Target, a CRM domain-containing protein from an Opitutae bacterium: MIPSTGKERRTLKSMAKVRTVDIKIGKKGLTENAIKEIKIVLERDKMIKVAFSQEKIKRAELVKTLEDSLNSTLIELVGKTATFVI

Starting binder, a nanobody: QVQLVESGGGLVQAGGSLRLSCAASGFTGEVWRMEWYRQAPGKEREGVASIRASGHGTRYADSVKGRFTISRDNAKNTVYLQMNSLKPEDTAVYYCNVVEVTEEDYLEDYWGQGTQVTVSA

Modelled complex:
């Protein structure tokens, strides 16, 4: 789903800043079980904050994978955490 | 210095077509996605179409699905919006938006100055 307004975008970013991490992606990366858990949170809350243990290059690959495979939108990236919305 | 330049707007009769372009330059980080927004007089700016840098996942507002097509030319760092079967309610200033993942690993948004699209009955 496409972001609908600039005001809504600013609101989502504000919510992301205060949301606590929902799941941490360990050394095994995006396992099937991790993806299932992420889907559950996204469908329930329309937002998920994910922490990664990986370094920048690998982390960026995982973030792209999550955005694509879950048809979600990356709205915030801070350190090793990323927030996605639907 | 990041710069976004929209072009291709104009006046067209209902049922007509226009192709918008947005040329993007000056990024030091990674272009993450490119989007089109529009703002009609007295209304909030709304999302129209989005395309990811990965080439997956074009997305459209319900009001434009089947009529508008977003595409990009990675070699030219340019995003396009093909607008077909235009209606008077499509009248708006259309804005290009680019989301960058900076070298410091955070998201930055850039906006163009907009191009006017006017659809007459």
């Amino acid at each position: 789903m496409i972001p609908s307004t600039g005001k809504e975008r600013r609101t989502l970013k504000s919510m992301a800043k205060v949301r606590t991490v929902d799941i941490k992606i360990g050394k095994k990366g995006l396992t099937e079980n991790a993806i299932k858990e992420i889907k559950i949170v996204l469908e329930r809350d329309k937002m998920i904050k994910v922490a990664f243990s990986q370094e920048k290059i690998k982390r960026a690959e995982l973030v792209k994978t999550l955005e694509d495979s879950l048809n979600s939108t990356l709205i915030e990236l801070v350190g090793k955490t990323a927030t996605f919305v639907i | 210095q990041v710069q976004l330049v929209e072009s291709g707007g104009g006046l067209v009769q209902a049922g007509g077509s226009l192709r918008l372009s947005c040329a993007a330059s000056g990024f030091t980080g990674e272009v993450w996605r490119m989007e089109w927004y529009r703002q009609a007089p007295g209304k909030e700016r709304e999302g129209v179409a989005s395309i990811r840098a990965s080439g997956h996942g074009t997305r459209y507002a319900d009001s434009v699905k089947g009529r508008f097509t977003i595409s990009r030319d990675n070699a030219k760092n340019t995003v396009y919006l093909q607008m077909n079967s235009l209606k008077p309610e499509d009248t708006a200033v259309y804005y290009c938006n680019v989301v960058e993942v900076t070298e410091e690993d955070y998201l930055e948004d850039y906006w163009g100055q907009g191009t006017q699209v006017t659809v007459s009955a």

The site spans the target's N-terminal residues through Arg9, a helical face from Lys56 to Asp68, and the loop and strand from Asn71 to Gly79. Numbering is sequential along each chain, not an antibody scheme. All structures and binding effects here are computed predictions, not measurements. Each design is made from, and compared with, the best so far, called the reference.

How would Ser54Gly change the binder's engagement with the target?

Result: Predicted engagement is about unchanged. Ser54, in CDR2, hydrogen-bonds to target Asp68, whereas glycine makes no steady contact. Binder Arg52 gains contact with target Lys64, which may compensate. The reference keeps serine.

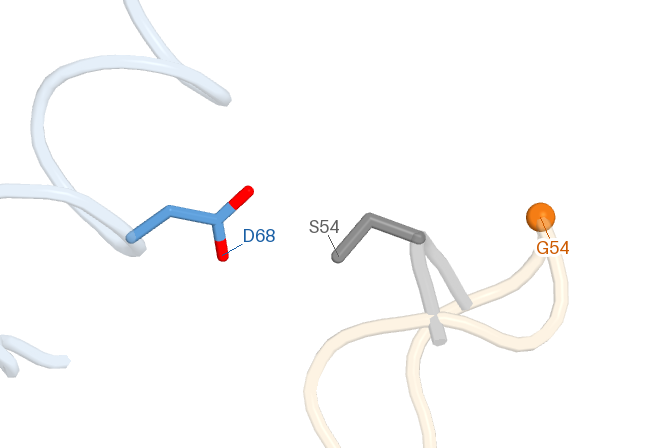
Ser54Gly beside target Asp68, with the old side chain gray, the new one orange and target residues blue, as in all close-ups. These views use one predicted model apiece and draw its polar contacts as dashes; the discussion ignores those that don't recur across predictions.

Is the design with Ala49Thr, Asp105Gly and Asp109Met an improvement or a regression?

Result: A predicted regression, so it is dropped. Framework position 49 only grazes target Ile2 either way. In CDR3, Gly105 gives up a salt bridge to target Arg59, and Met109 merely rests against target Arg9, where aspartate paired with both Arg9 and Lys13. Binder Asn97 also loses its hydrogen bond to that arginine. Removing acids that face basic residues is a plausible cause, but no mutation is isolated.

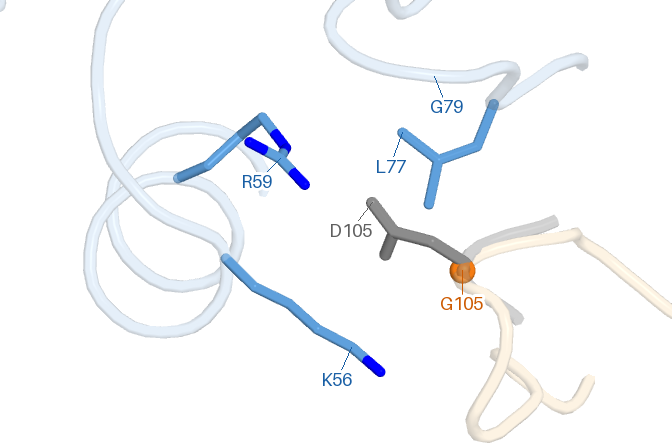
Asp105Gly with target Lys56, Arg59, Leu77 and Gly79.

Would Ser50Arg strengthen the binder's grip?

Result: No, modelled binding stays roughly where it was. This CDR2 position trades contact with target Ile2 for hydrogen bonds to target Thr73 and the Ser72 backbone. Binder Tyr37 and Arg45 gain contacts with the target's N-terminus, while binder Arg52 and Glu103 lose some with the helix. The changes appear to cancel, and serine stays.

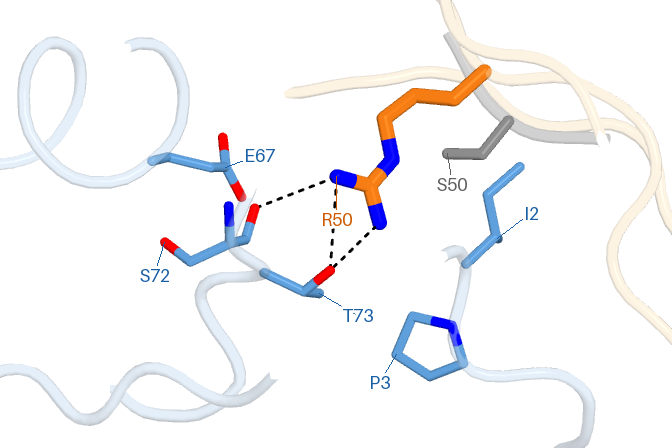
Ser50Arg with target Ile2, Pro3, Glu67, Ser72 and Thr73.

Does Arg52Thr bind better or worse than the reference?

Result: Better, by prediction, and it becomes the reference. Arg52, in CDR2, forms a salt bridge with target Asp68 and hydrogen bonds to the backbones of target Glu67 and Ser72. Threonine offers just a hydrogen bond to Asp68, but binder Trp32, Arg33 and Ala53 now meet target Ala60, Thr73 and Lys64, respectively. The shorter side chain may let its neighbours settle closer.

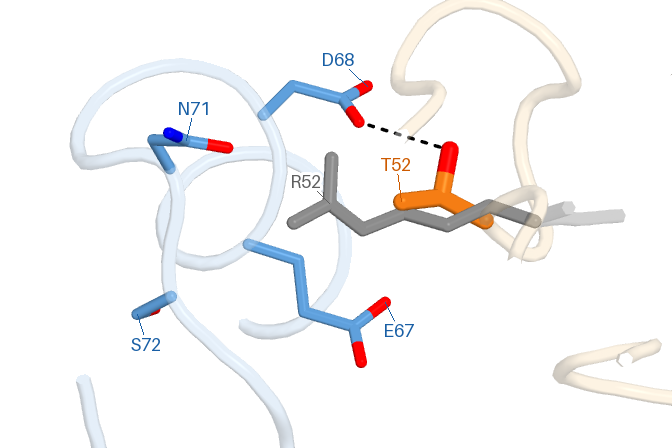
Arg52Thr with target Glu67, Asp68, Asn71 and Ser72.

Is the design with Gly47Arg, Ser50Thr and Leu107Phe worse at binding?

Result: Yes, it is predicted to be far worse and is discarded. In the reference, framework Gly47 and CDR2 Ser50 lie by the target's N-terminus, and CDR3 Leu107 covers the target strand from Leu74 to Leu77. No reliable complex emerges for the mutant. Added bulk could crowd either patch, but the cause cannot be assigned.

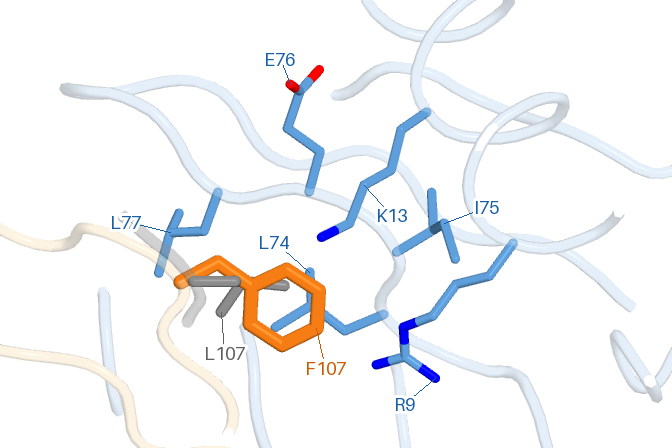
Leu107Phe with target Arg9, Lys13 and Leu74 through Leu77.

Is Asn97Arg an improvement over the reference?

Result: Yes, a predicted improvement, and it is carried forward. Asn97, in CDR3, hydrogen-bonds to target Arg9. The new arginine lies against that residue, bringing like charges close, and binder Asp109 loses its salt bridges to target Arg9 and Lys13. Arginines can stack despite their charge, but these contacts do not readily explain the gain.

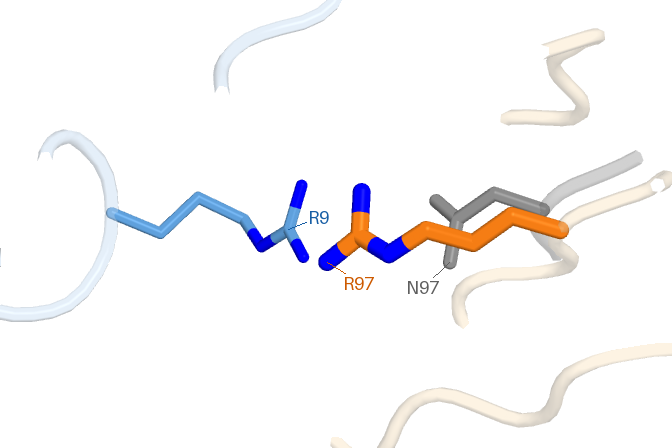
Asn97Arg beside target Arg9.

How would Asp105Lys change engagement with the target?

Result: It greatly weakens predicted engagement. In the reference, CDR3 Asp105 forms salt bridges with target Lys56 and Arg59. With lysine the binder has no dependable placement, probably because a positive charge now faces two others. Aspartate stays.

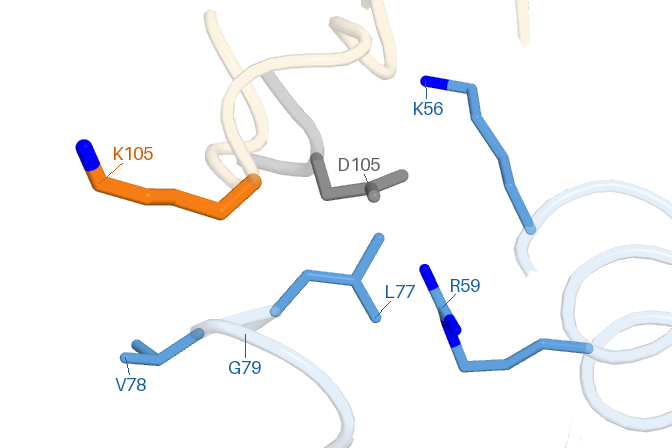
Asp105Lys, laid onto the reference's pose, with target Lys56, Arg59, Leu77, Val78 and Gly79.

In terms of binding, is Asp105Pro an improvement or a regression?

Result: A large predicted regression, again without a trustworthy structure, and it is dropped. Proline cannot form the salt bridges to target Lys56 and Arg59, and it restricts the loop's backbone. Since glycine, lysine and proline all appear in poorer designs, the missing negative charge is the simplest shared explanation.

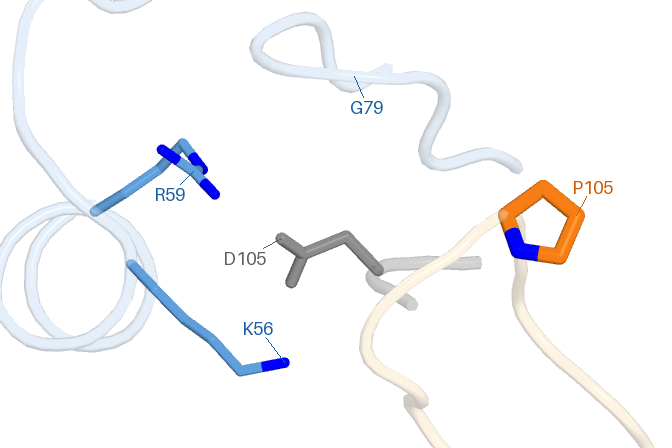
Asp105Pro, laid onto the reference's pose, with target Lys56, Arg59 and Gly79.

Would Glu30Asp, Val48Ser and Leu107Gly together strengthen the grip?

Result: No, the expected grip is far weaker, and the reference stands. Glu30, in CDR1, pairs with target Lys64, framework Val48 brushes target Pro3, and Leu107 lies along the target strand. The mutant's position is uncertain. Stripping away the leucine side chain is a likely cost, though the shorter acid or the framework change could contribute.

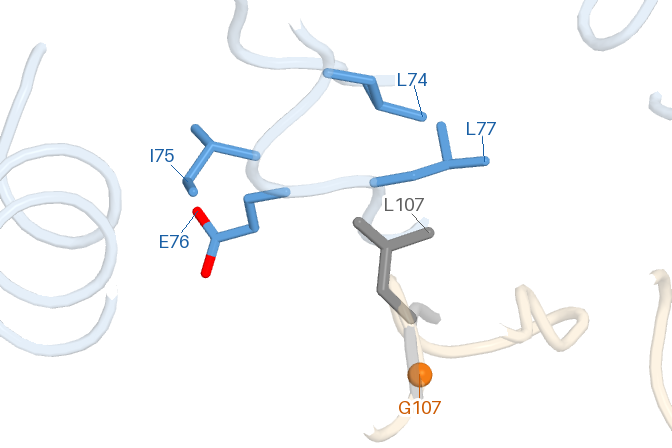
Leu107Gly with target Leu74, Ile75, Glu76 and Leu77.

For someone choosing what to order, does Thr52Tyr bind better or worse than the reference?

Result: Far worse, according to the prediction, so threonine stays. In the current reference, Thr52 only skims target Glu67 and Asp68. Tyrosine yields no convincing complex, suggesting that a large ring cannot fit between CDR2 and the helix.

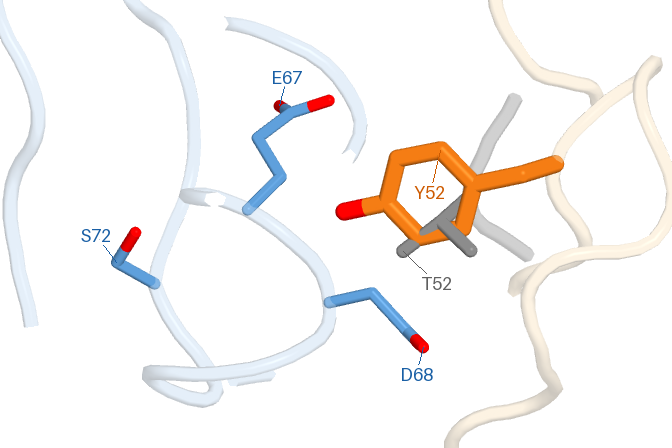
Thr52Tyr with target Glu67, Asp68 and Ser72.

Is Tyr106Gly worse at binding than the reference?

Result: Yes, computed binding is far worse, and tyrosine is kept. Both residues make only glancing contact with target Leu77. Binder Tyr37 loses its hydrogen bond to target Arg9, while binder Asp109 regains a salt bridge there. These small shifts hardly explain the drop; perhaps the tyrosine supports the shape of CDR3, which glycine would loosen.

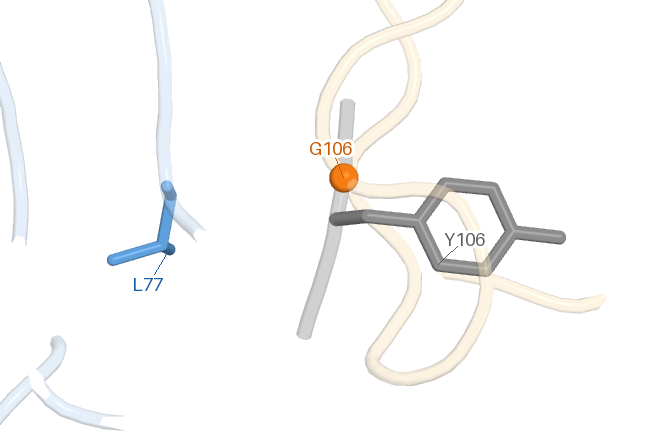
Tyr106Gly beside target Leu77.

Is Leu107Val an improvement for binding the target?

Result: No, it is a large predicted step backward, with no settled binding position. Leu107 spans target Leu74 through Leu77. Valine is also hydrophobic, but it is shorter and branches nearer the backbone, so reach and shape probably matter here. Leucine stays.

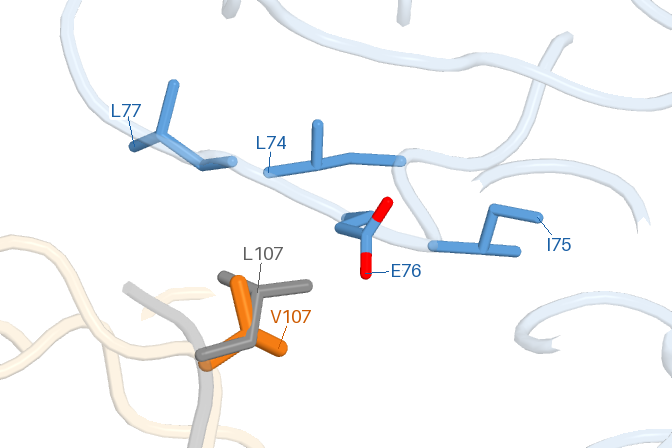
Leu107Val with target Leu74, Ile75, Glu76 and Leu77.

How would Val48Ile, Ser50Asn and Glu103Val together change engagement?

Result: They strengthen predicted engagement, and all three enter the reference. Position 50 exchanges contact with target Pro3 for a hydrogen bond to the target Met1 backbone. Framework position 48 shifts its faint contact from target Pro3 to Ile2, CDR3 position 103 remains marginal to target Lys56, and binder Arg97 no longer rests on target Arg9. The new hydrogen bond may help, but no single mutation can be credited.

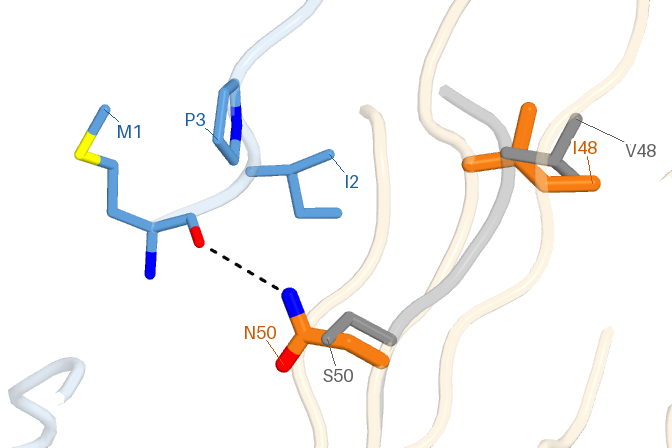
Ser50Asn and Val48Ile with target Met1, Ile2 and Pro3.

Is the design with Gly47Val, Asn50Leu and Thr52Arg an improvement or a regression?

Result: A large modelled regression, and it is set aside. Val47 and Leu50 both press against target Ile2, but the bond to the target Met1 backbone disappears. Arg52 restores its salt bridge with target Asp68. Meanwhile binder Arg33 loses contact with target Thr73, and binder Tyr37 and Thr102 lose hydrogen bonds to target Arg9 and Lys56. The larger side chains together may displace the rest of the interface.

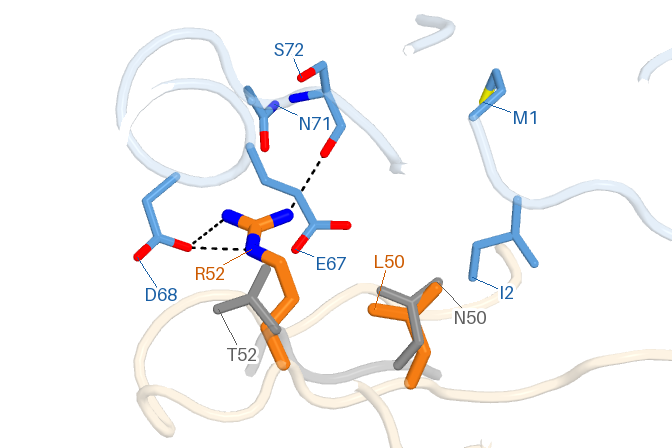
Thr52Arg and Asn50Leu with target Met1, Ile2, Glu67, Asp68, Asn71 and Ser72.

Would Thr52Ser, Ser54Gly and Val101Pro strengthen the grip?

Result: No, the predicted grip is much weaker, and none is kept. Ser52 and the Gly54 backbone both hydrogen-bond to target Asp68, but CDR3 Pro101 nearly loses the contact valine made with target Leu77. Binder Trp32 also comes away from target Glu67 and Leu74, although binder Arg33 gains contact with that glutamate. The lost hydrophobic packing may outweigh the gains, but the mutations cannot be separated.

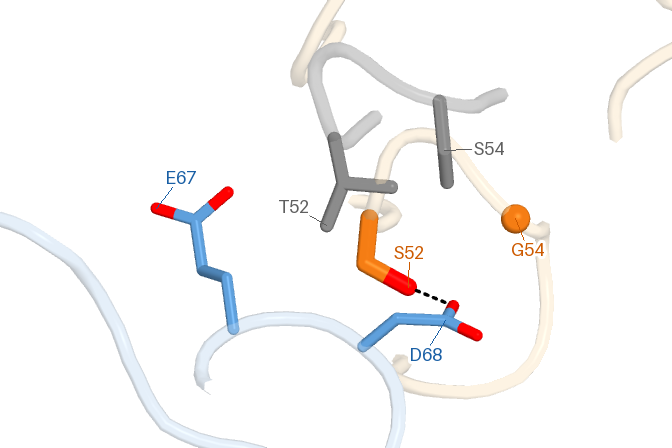
Thr52Ser and Ser54Gly with target Glu67 and Asp68.

Does the design with Thr52Leu, Ser54Gly and Val101Ile bind better or worse?

Result: It is predicted to bind far worse, with no credible complex, so the reference stands. The mutations remove the binder's Ser54 hydroxyl that bonds to target Asp68 and enlarge the side chains beside the target's helix and Leu77. Ser54Gly alone was neutral in an earlier background, which casts suspicion on the added bulk without proving it responsible.

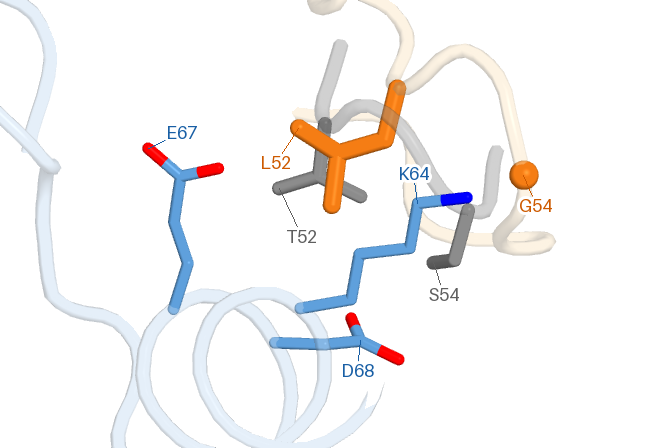
Thr52Leu and Ser54Gly with target Lys64, Glu67 and Asp68.

The best design carries Val48Ile, Ser50Asn, Arg52Thr, Asn97Arg and Glu103Val. It has a confidently modelled interface and is predicted to bind far better than the starting nanobody.

Final sequence: QVQLVESGGGLVQAGGSLRLSCAASGFTGEVWRMEWYRQAPGKEREGIANITASGHGTRYADSVKGRFTISRDNAKNTVYLQMNSLKPEDTAVYYCRVVEVTVEDYLEDYWGQGTQVTVSA

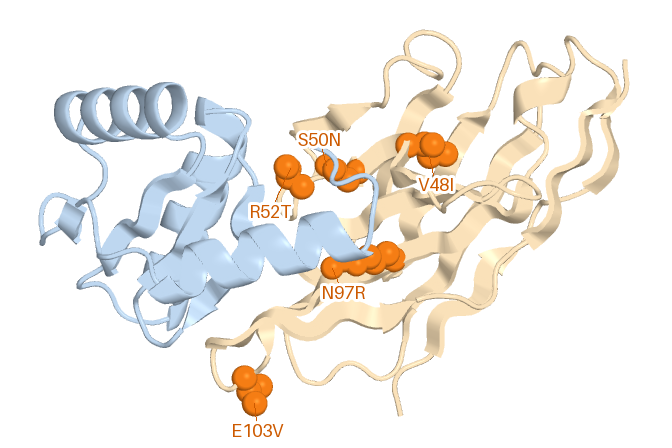
The final complex, with the target pale blue, the binder pale orange and side chains that differ from the start as orange spheres.

What does this target want from a binder? The predictions favor a hydrophobic core, with binder Leu107 along the target's Leu74 to Leu77 strand, binder Val101 against target Leu77, and binder Trp32 across the helix and target Leu74. They favor acids facing the basic residues: binder Asp105 at target Lys56 and Arg59 and, on weaker evidence, binder Glu30 at target Lys64. Binder Arg33 and Arg59 supply hydrogen bonds from target Asn71 to Leu74, and binder Tyr37 supplies one to target Arg9, though these were never varied.

Elsewhere on the binder, the predictions favor compact threonine at 52, tyrosine at 106, arginine at 97 despite the nearby like charge, and asparagine at 50 in company with Ile48 and Val103. They argue against bulk at 52, removing the acid at 105, glycine at 106 and shortening 107. Added contacts at a mutated position are a poor guide unless the rest of the interface holds.